Engineer: A phenylalanine on one of the target's strands stands out in this site, with lysines nearby. The target is a Nostoc prepilin-type N-terminal cleavage/methylation domain-containing protein, and the binder is an antibody Fv, numbered sequentially along each chain.

Target: MSCKAFQALGTSTASSFNQAQQSYYLNHERFSTSLSELQTNIEPKMGKYNFFVKTINSPKKHEITYFYAVSSLSGLKSYVSAVAVIPDVNSKNNDILTITITCETNSPSQNKPTDPQIKNTDLSCGKEQFEIKH

Starting design: VH: EVQLVQSGAEVKKPGESLKISCKGSGYTFEDDHIGWVRQMPGKGLEWMGDIDPEDSETYYSEKFKVQVTISADKSISTAYLQWSSLKASDTAMYYCARYNFSEDPLNFYWGQGTLVTVSS VL: DIVMTQTPLSLSVTPGQPASISCRSSQSLGSEMNIGDLHWYLQKPGQSPQLLIYEALWRAEGVPDRFSGSGSGTDFTLKISRVEAEDVGVYYCMQTKNSPYTFGQGTKVEIK

Modelled complex:
Amino acid sequence: MSCKAFQALGTSTASSFNQAQQSYYLNHERFSTSLSELQTNIEPKMGKYNFFVKTINSPKKHEITYFYAVSSLSGLKSYVSAVAVIPDVNSKNNDILTITITCETNSPSQNKPTDPQIKNTDLSCGKEQFEIKH
Amino acid sequence: EVQLVQSGAEVKKPGESLKISCKGSGYTFEDDHIGWVRQMPGKGLEWMGDIDPEDSETYYSEKFKVQVTISADKSISTAYLQWSSLKASDTAMYYCARYNFSEDPLNFYWGQGTLVTVSS
Amino acid sequence: DIVMTQTPLSLSVTPGQPASISCRSSQSLGSEMNIGDLHWYLQKPGQSPQLLIYEALWRAEGVPDRFSGSGSGTDFTLKISRVEAEDVGVYYCMQTKNSPYTFGQGTKVEIK
């Protein structure tokens, strides 16, 4: 399997996690802290990636959930994605929206990628990363 | 550069009051918790409690809950640890630390420590 | 409260030899996939503690690659592949899963 094929597994898994968390938030008004609640088939290790999750549901901070696809090979890039809650700027009732980002490391890396940053209502990738579009 | 600067060493007698300080600079003070950690002579580290300077909400380890008061003044970027009546067993090094559980990497950023000596 | 138990409490290591420190928690700090709420600090003589490993696995910036962390759940390990003179001090594991945050007893590492 080529490097591109392994990397595609990493990005597709991140996308599936993001979509599951967005759906979960619509139904529960929180992000899930467990994969079983998301009803996904994501395994801790798949292809050439180790997968990790982190969720922050604090009312004093941005509500945000992260997914990490960390390469187990020196020649593969790693990925981090986030789903965050922001205010709906079109709403007078303080309604909310969820937004997502998926980030790829500029170079192959076996380290956990730096978390995406949320500033005001925008997500951006961490250092030495770029946003990928689906 | 982010810094936490603690007040100087103290020599006190049992029964005296004391308030030590921890001043933050190089970051938005209200964004991070300020915690206090005790290290008795020759012993390990013990988390005592922390404060969110944004709203002054405090959390204490049960061991320390009635023994000390944690406070902050965000207008001067300073957190405090205070005793109303010191005991000889309060002799220790006291560190403040700032941390934010939303940061990556999560890290306690420590002050230099304040040595408190309580003896008759 | 989550009790953190370190073993051994003291190590005397020949320079260049490996060292291994174990940390066990009384409650799970996260599954294999969850980011672990377990961190390793080194307190060198006369200094404040400094972060070595965060979230069980990841080296902090500037930490040499001879340091590595592993584990999940209740069992965690810090390894030093080749101990150097600058590695002397007391190593602490700390959990941040639940308040009150708690440290292991510390492991004093010395060169013999």

Analyst: That is target Phe52, which meets light-chain Ile35, Leu57 and Trp58. All structures and outcomes here are computed, not measured.

Engineer: Heavy-chain Ser102 grazes target Ile56 and Lys61, heavy-chain Glu103 has no steady partner, and light-chain Asn34 brushes target Thr33 and Val53. True or false: heavy-chain S102Y and E103S with light-chain N34Q would outperform the start.

Analyst: True, as predicted, and this becomes the working design. Tyr102 rests against target Ile56, Ser58 and Lys61, Ser103 grazes target Lys54, and Gln34 hydrogen-bonds to target Thr33's backbone. The ring plausibly covers surface that serine cannot, though no substitution is isolated.

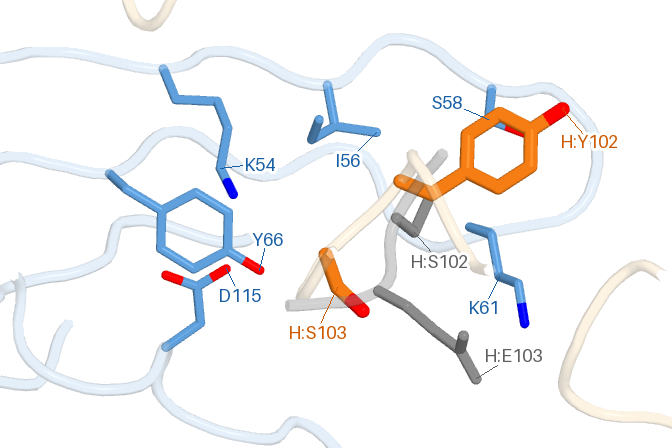
Heavy-chain S102Y and E103S, old side chains gray and new orange, with target Lys54, Ile56, Ser58 and Lys61 in blue. Each close-up shows one of several predicted models, with close polar atoms joined by dashes; the text goes by what most predictions agree on, which may be fewer bonds.

Engineer: Heavy-chain Asp52 salt-bridges target Lys60, while light-chain Leu57 and Trp58 share target Phe52. With heavy-chain D52G and light-chain L57I and W58Y, would binding get stronger?

Analyst: No, it is predicted to weaken sharply. No reliable pose emerges, so contacts cannot explain the loss.

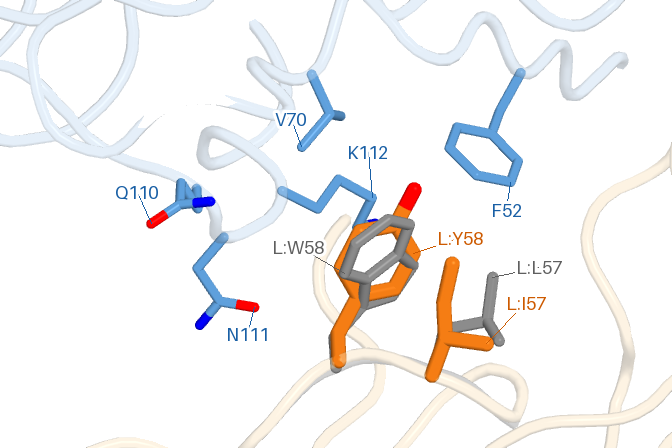
Light-chain W58Y and L57I, laid onto the earlier pose, with target Phe52, Val70 and Lys112.

Engineer: Heavy-chain Phe101 lacks a steady contact, and light-chain Tyr54 skims target Lys112. Before I order heavy-chain D52W and F101I with light-chain Y54W, do they hurt binding?

Analyst: Yes, predicted binding suffers badly. Trp52 lies against target Lys60 without a salt bridge, Ile101 stays unengaged, and Trp54 meets target Lys112. Light-chain Ile35 loses its backbone bond to target Val53, and light-chain Glu55 its bridge to target Lys54, suggesting that added bulk disturbs the fit.

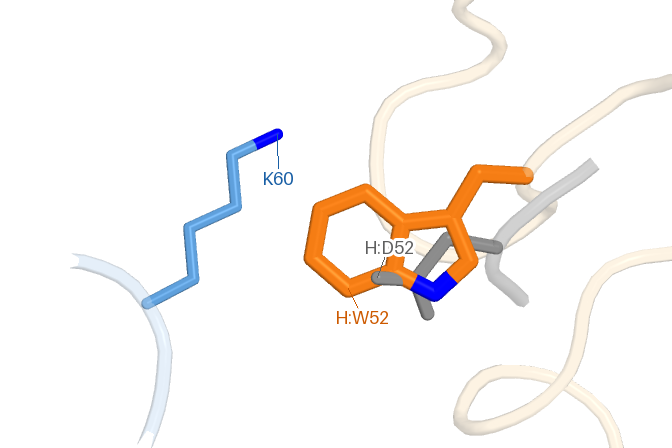
Heavy-chain D52W with target Lys60.

Engineer: Heavy-chain Tyr102 covers target Ile56, Ser58 and Lys61; light-chain Gln34 and Leu57 meet target Thr33 and Phe52, respectively. Is binding gained or reduced with heavy-chain Y102D and light-chain Q34N and L57S?

Analyst: Greatly reduced, in the prediction. Asp102 keeps only target Ile56 and Ser57 disengages, while Asn34 retains the backbone bond and meets target Val53. Lost nonpolar packing is the likely cost.

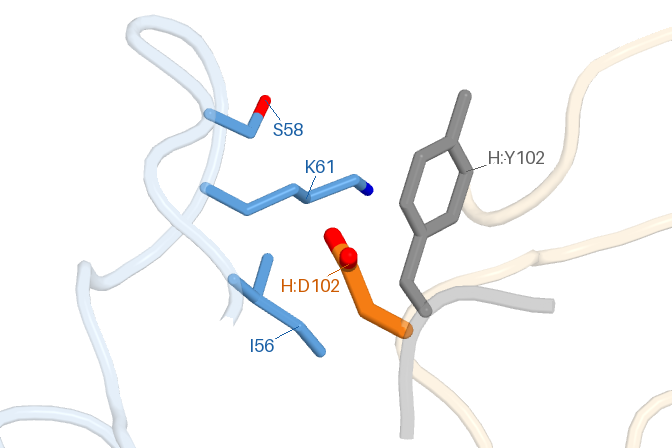
Heavy-chain Y102D with target Ile56, Ser58 and Lys61.

Engineer: Heavy-chain Asp52 and Asp55 pair with target Lys60, and light-chain Met33 nestles among target Leu35, Pro44 and Phe51. Is the variant with heavy-chain D52S and D55T plus light-chain M33L stronger or weaker?

Analyst: Weaker, as modelled. Leu33 keeps methionine's contacts, but Ser52 and Thr55 find no partner, and light-chain Gln34 loses its hydrogen bond. Removing two acids beside a lysine probably contributes.

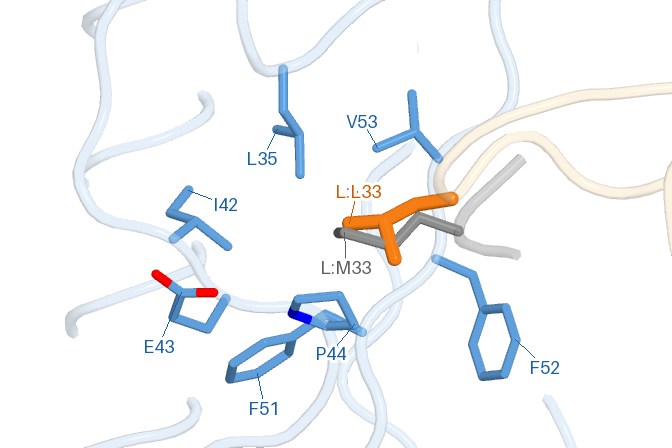
Light-chain M33L with target Leu35, Pro44, Phe51 and Val53.

Engineer: Heavy-chain Glu57 bridges target Lys60; heavy-chain Phe101 and light-chain Asp37 hold nothing steadily. True or false: heavy-chain E57D and F101P with light-chain D37M would outperform the working design.

Analyst: True, by prediction, and all three carry forward. Asp57 both bridges and lies against target Lys60, while Pro101 and Met37 brush target Ile56 and Lys54, respectively. Heavy-chain Asp52 gains a bridge to target Lys61, and heavy-chain Tyr102 and Ser103 gain hydrogen bonds to target Tyr66 and Asp115. Proline may steady the loop, but the credit belongs to the set.

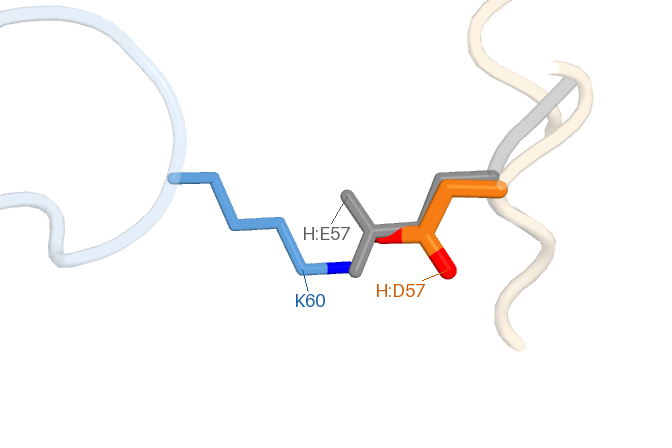
Heavy-chain E57D with target Lys60, the old binder laid onto the new pose.

Engineer: Heavy-chain Thr28 is unengaged, heavy-chain Asp57 holds target Lys60, and light-chain Trp58 spans target Phe52, Val70 and Lys112. Would heavy-chain T28E and D57Y with light-chain W58E strengthen binding?

Analyst: No, it is expected to weaken. Glu28 finds nothing, Tyr57 keeps the packing without the bridge, and Glu58 retains only target Lys112. Light-chain Leu57 also leaves target Phe52. An acid seems poor cover for that nonpolar patch.

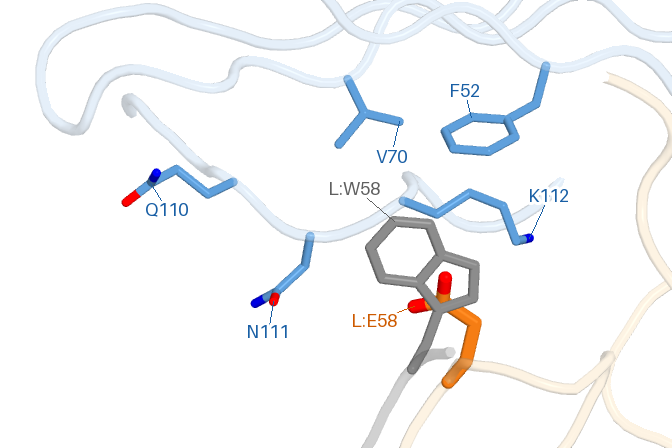
Light-chain W58E with target Phe52, Val70 and Lys112.

Engineer: Heavy-chain Asp104 hydrogen-bonds with target Asp115 despite their like charges. Light-chain Leu57 meets target Phe52, and light-chain Ser99 is free. Do heavy-chain D104P and light-chain L57M and S99R hurt?

Analyst: Yes, modelled binding suffers. Pro104 trades those bonds for contact with target Ile56, Met57 keeps target Phe52, and Arg99 stays free. Proline lacks both a backbone NH and a polar side chain, which may matter here.

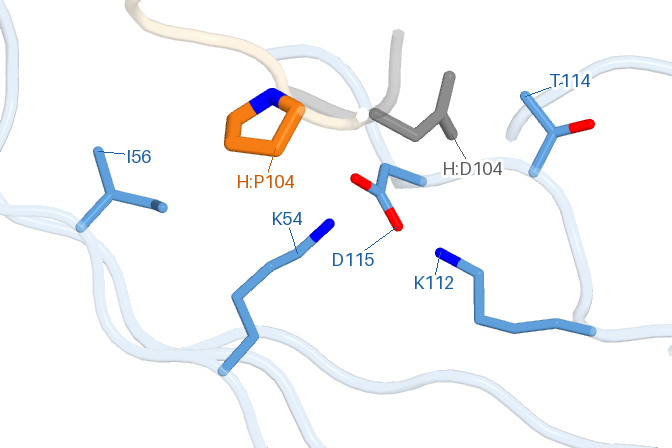
Heavy-chain D104P with target Ile56 and Asp115.

Engineer: Heavy-chain Glu30 grazes target Lys61, heavy-chain Asp52 bridges it, and light-chain Gln34 bonds to target Thr33. Is binding gained or reduced with heavy-chain E30D and D52E plus light-chain Q34V?

Analyst: Neither; the prediction is about level, so the working design stays. Asp30 disengages, Glu52 bridges target Lys60 instead, and Val34 leans on target Val53. The new contacts may offset those lost.

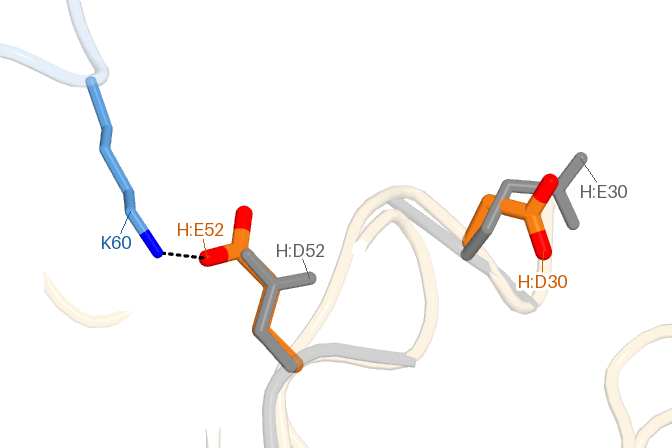
Heavy-chain D52E and E30D with target Lys60, the old binder laid onto the new pose.

Engineer: Heavy-chain Ser103 and Asp104 bond to target Asp115, and heavy-chain Leu106 skims target Thr114. Is the heavy-chain S103F, D104N and L106Y variant stronger or weaker?

Analyst: About on par in the prediction, and not adopted. Phe103 meets target Ile56, Asn104 only brushes target Lys54 and Asp115, and Tyr106 is free. Added packing and relief of charge repulsion might balance the lost bonds.

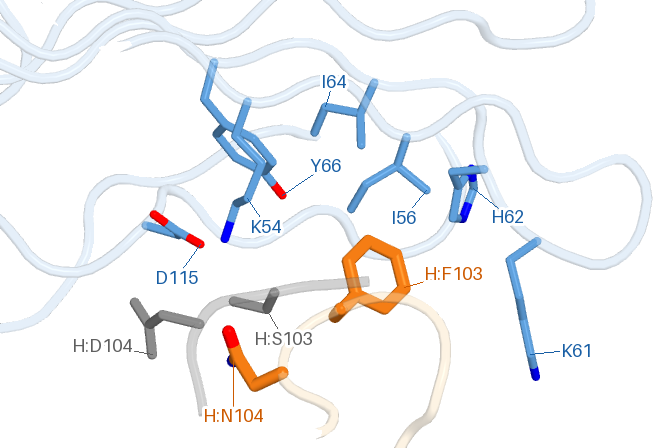
Heavy-chain S103F and D104N with target Lys54, Ile56 and Asp115.

Engineer: Heavy-chain Pro101 grazes target Ile56, heavy-chain Ser103 bonds to target Asp115, and light-chain Trp58 covers its patch. True or false: heavy-chain P101V and S103K with light-chain W58H would outperform the working design.

Analyst: False, it is predicted to fall far short. Val101 still grazes target Ile56, Lys103 merely brushes target Asp115 and Gln117, and His58 keeps only target Lys112. Uncovering target Phe52 and Val70 probably hurts, as may the loss of heavy-chain Asp104's hydrogen bonds.

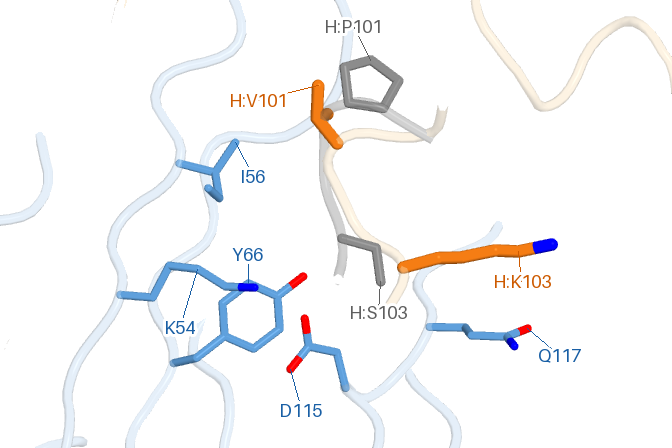
Heavy-chain S103K and P101V with target Ile56, Asp115 and Gln117.

Engineer: Light-chain Ile35 sits against target Phe52, Lys54 and Tyr68, pairing backbones with target Val53. Heavy-chain Glu30 and Asp57 touch target Lys61 and Lys60. Would heavy-chain E30W and D57E with light-chain I35R strengthen binding?

Analyst: No, computed binding weakens. Glu57 keeps the salt bridge, but neither Trp30 nor Arg35 settles on the target. A long, charged side chain seems ill suited to isoleucine's largely nonpolar seat.

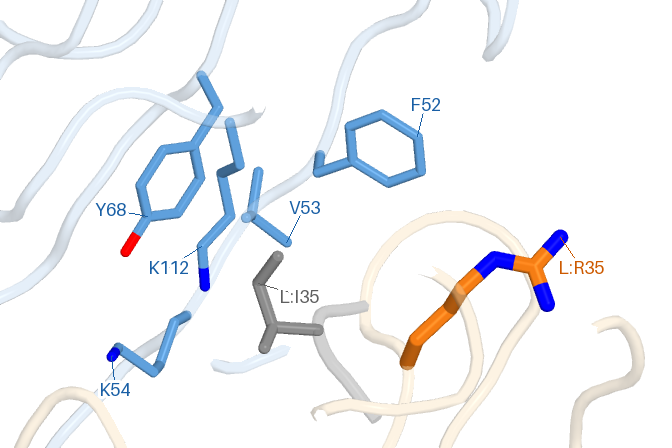
Light-chain I35R with target Phe52, Val53, Lys54 and Tyr68.

Engineer: Light-chain Gln34 bonds to target Thr33, while light-chain Ile35 and Trp58 share target Phe52. Before I order light-chain Q34M, I35F and W58Y, do they hurt?

Analyst: Yes, predicted binding suffers severely. Met34 only skims target Phe52 and Val53. Phe35 reaches target Phe52, Tyr68 and Lys112 but loses the backbone pairing, and Tyr58 sits on target Asn111 and Lys112. Shape appears to matter beyond hydrophobicity.

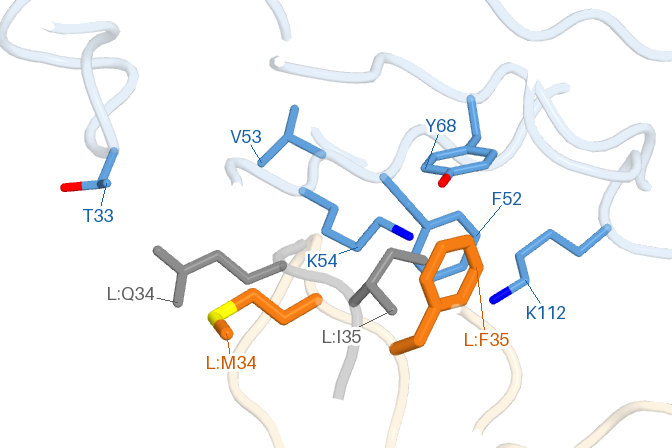
Light-chain I35F and Q34M with target Thr33, Phe52, Val53 and Tyr68.

Engineer: Heavy-chain Glu54 bridges target Lys61, light-chain Met37 grazes target Lys54, and light-chain Trp58 covers target Phe52. Is binding gained or reduced with heavy-chain E54T and light-chain M37F and W58S?

Analyst: Sharply reduced, by prediction. Losing an acid and a large ring could explain it, but the pose is too uncertain to say.

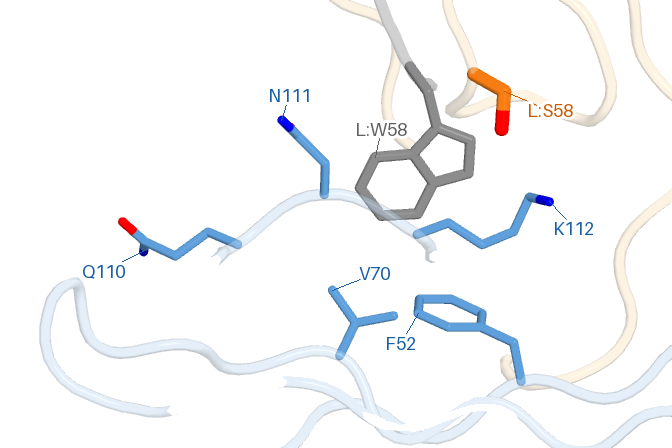
Light-chain W58S with target Phe52, Val70 and Lys112.

Engineer: Heavy-chain Asp31 bridges target Lys119, heavy-chain Ser103 bonds to target Asp115, and light-chain Ile35 pairs with target Val53. Is the variant with heavy-chain D31W and S103Y plus light-chain I35Y stronger or weaker?

Analyst: Far weaker, as modelled. Tyr103 gains target Lys61, His62 and Ile64, but Trp31 is unengaged and Tyr35 keeps only target Phe52. The new packing apparently cannot repay the lost bridge and backbone bonds.

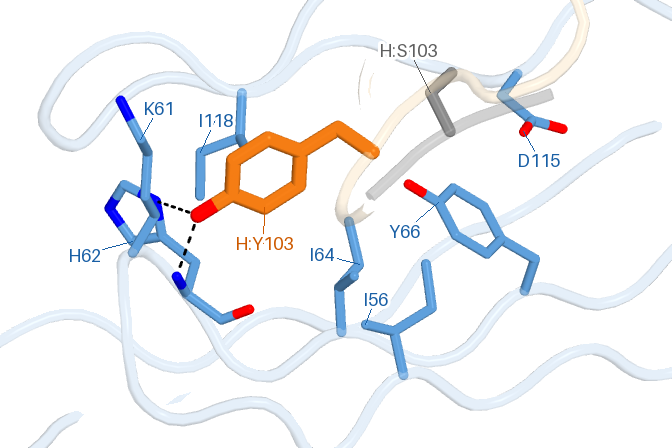
Heavy-chain S103Y with target Lys61, His62, Ile64 and Asp115.

Engineer: Heavy-chain Tyr102 contacts target Ser58, Lys61 and Tyr66; light-chain Tyr54 skims target Lys112, which light-chain Trp58 also meets. True or false: heavy-chain Y102Q with light-chain Y54Q and W58Y would outperform the working design.

Analyst: False, it is expected to underperform badly. Gln102 meets target Ile56 and Lys61 and bonds to target His62's backbone, Gln54 disengages, and Tyr58 holds only target Lys112. The smaller ring again seems unable to span the patch.

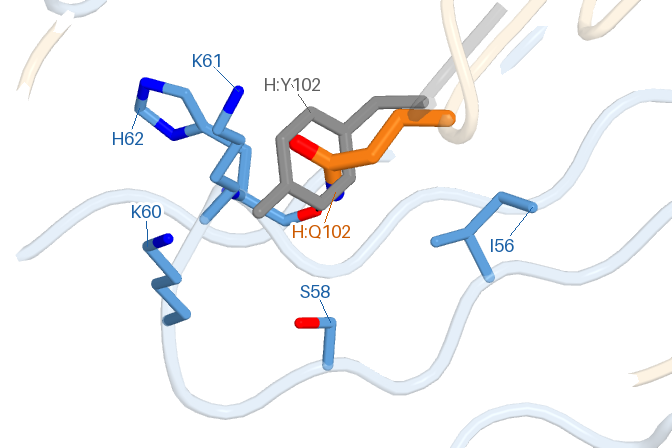
Heavy-chain Y102Q with target Ile56, Ser58, Lys61 and His62.

Engineer: Which design comes out best?

Analyst: The one carrying heavy-chain E57D, F101P, S102Y and E103S with light-chain N34Q and D37M. It is predicted to be far better than the start, with a confidently modelled interface.

Final design: VH: EVQLVQSGAEVKKPGESLKISCKGSGYTFEDDHIGWVRQMPGKGLEWMGDIDPEDSDTYYSEKFKVQVTISADKSISTAYLQWSSLKASDTAMYYCARYNPYSDPLNFYWGQGTLVTVSS VL: DIVMTQTPLSLSVTPGQPASISCRSSQSLGSEMQIGMLHWYLQKPGQSPQLLIYEALWRAEGVPDRFSGSGSGTDFTLKISRVEAEDVGVYYCMQTKNSPYTFGQGTKVEIK

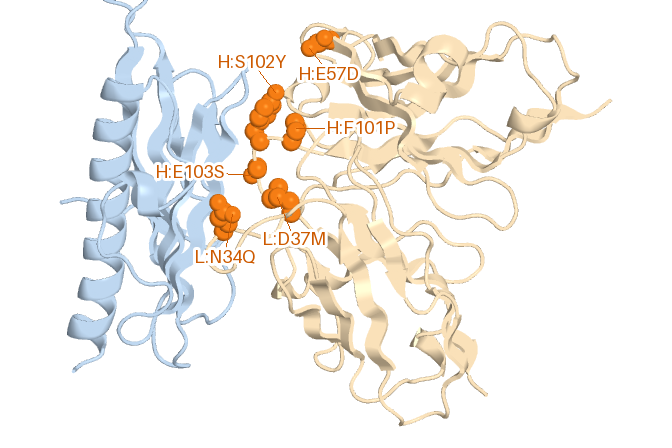
The final complex, target pale blue and binder pale orange, with side chains that differ from the start as orange spheres.

Engineer: What does this target want from a binder?

Analyst: The substitutions come in groups, so individual roles are inferred. On the light chain, the predictions favor Ile35, Trp58 and a nonpolar residue at 57 around target Phe52, with Met33 and Ile35 pairing backbones with target Val53. They favor acids facing the target's lysines, at heavy-chain 31, 52, 54 and 57 and light-chain 55. They also favor heavy-chain Tyr102 against target Ser58 and Lys61, with small polar neighbors bonding to target Asp115, though other packing can apparently compensate there. They argue against stripping those acids or replacing light-chain Ile35 or Trp58, even with an aromatic residue: every such variant is predicted to bind more weakly.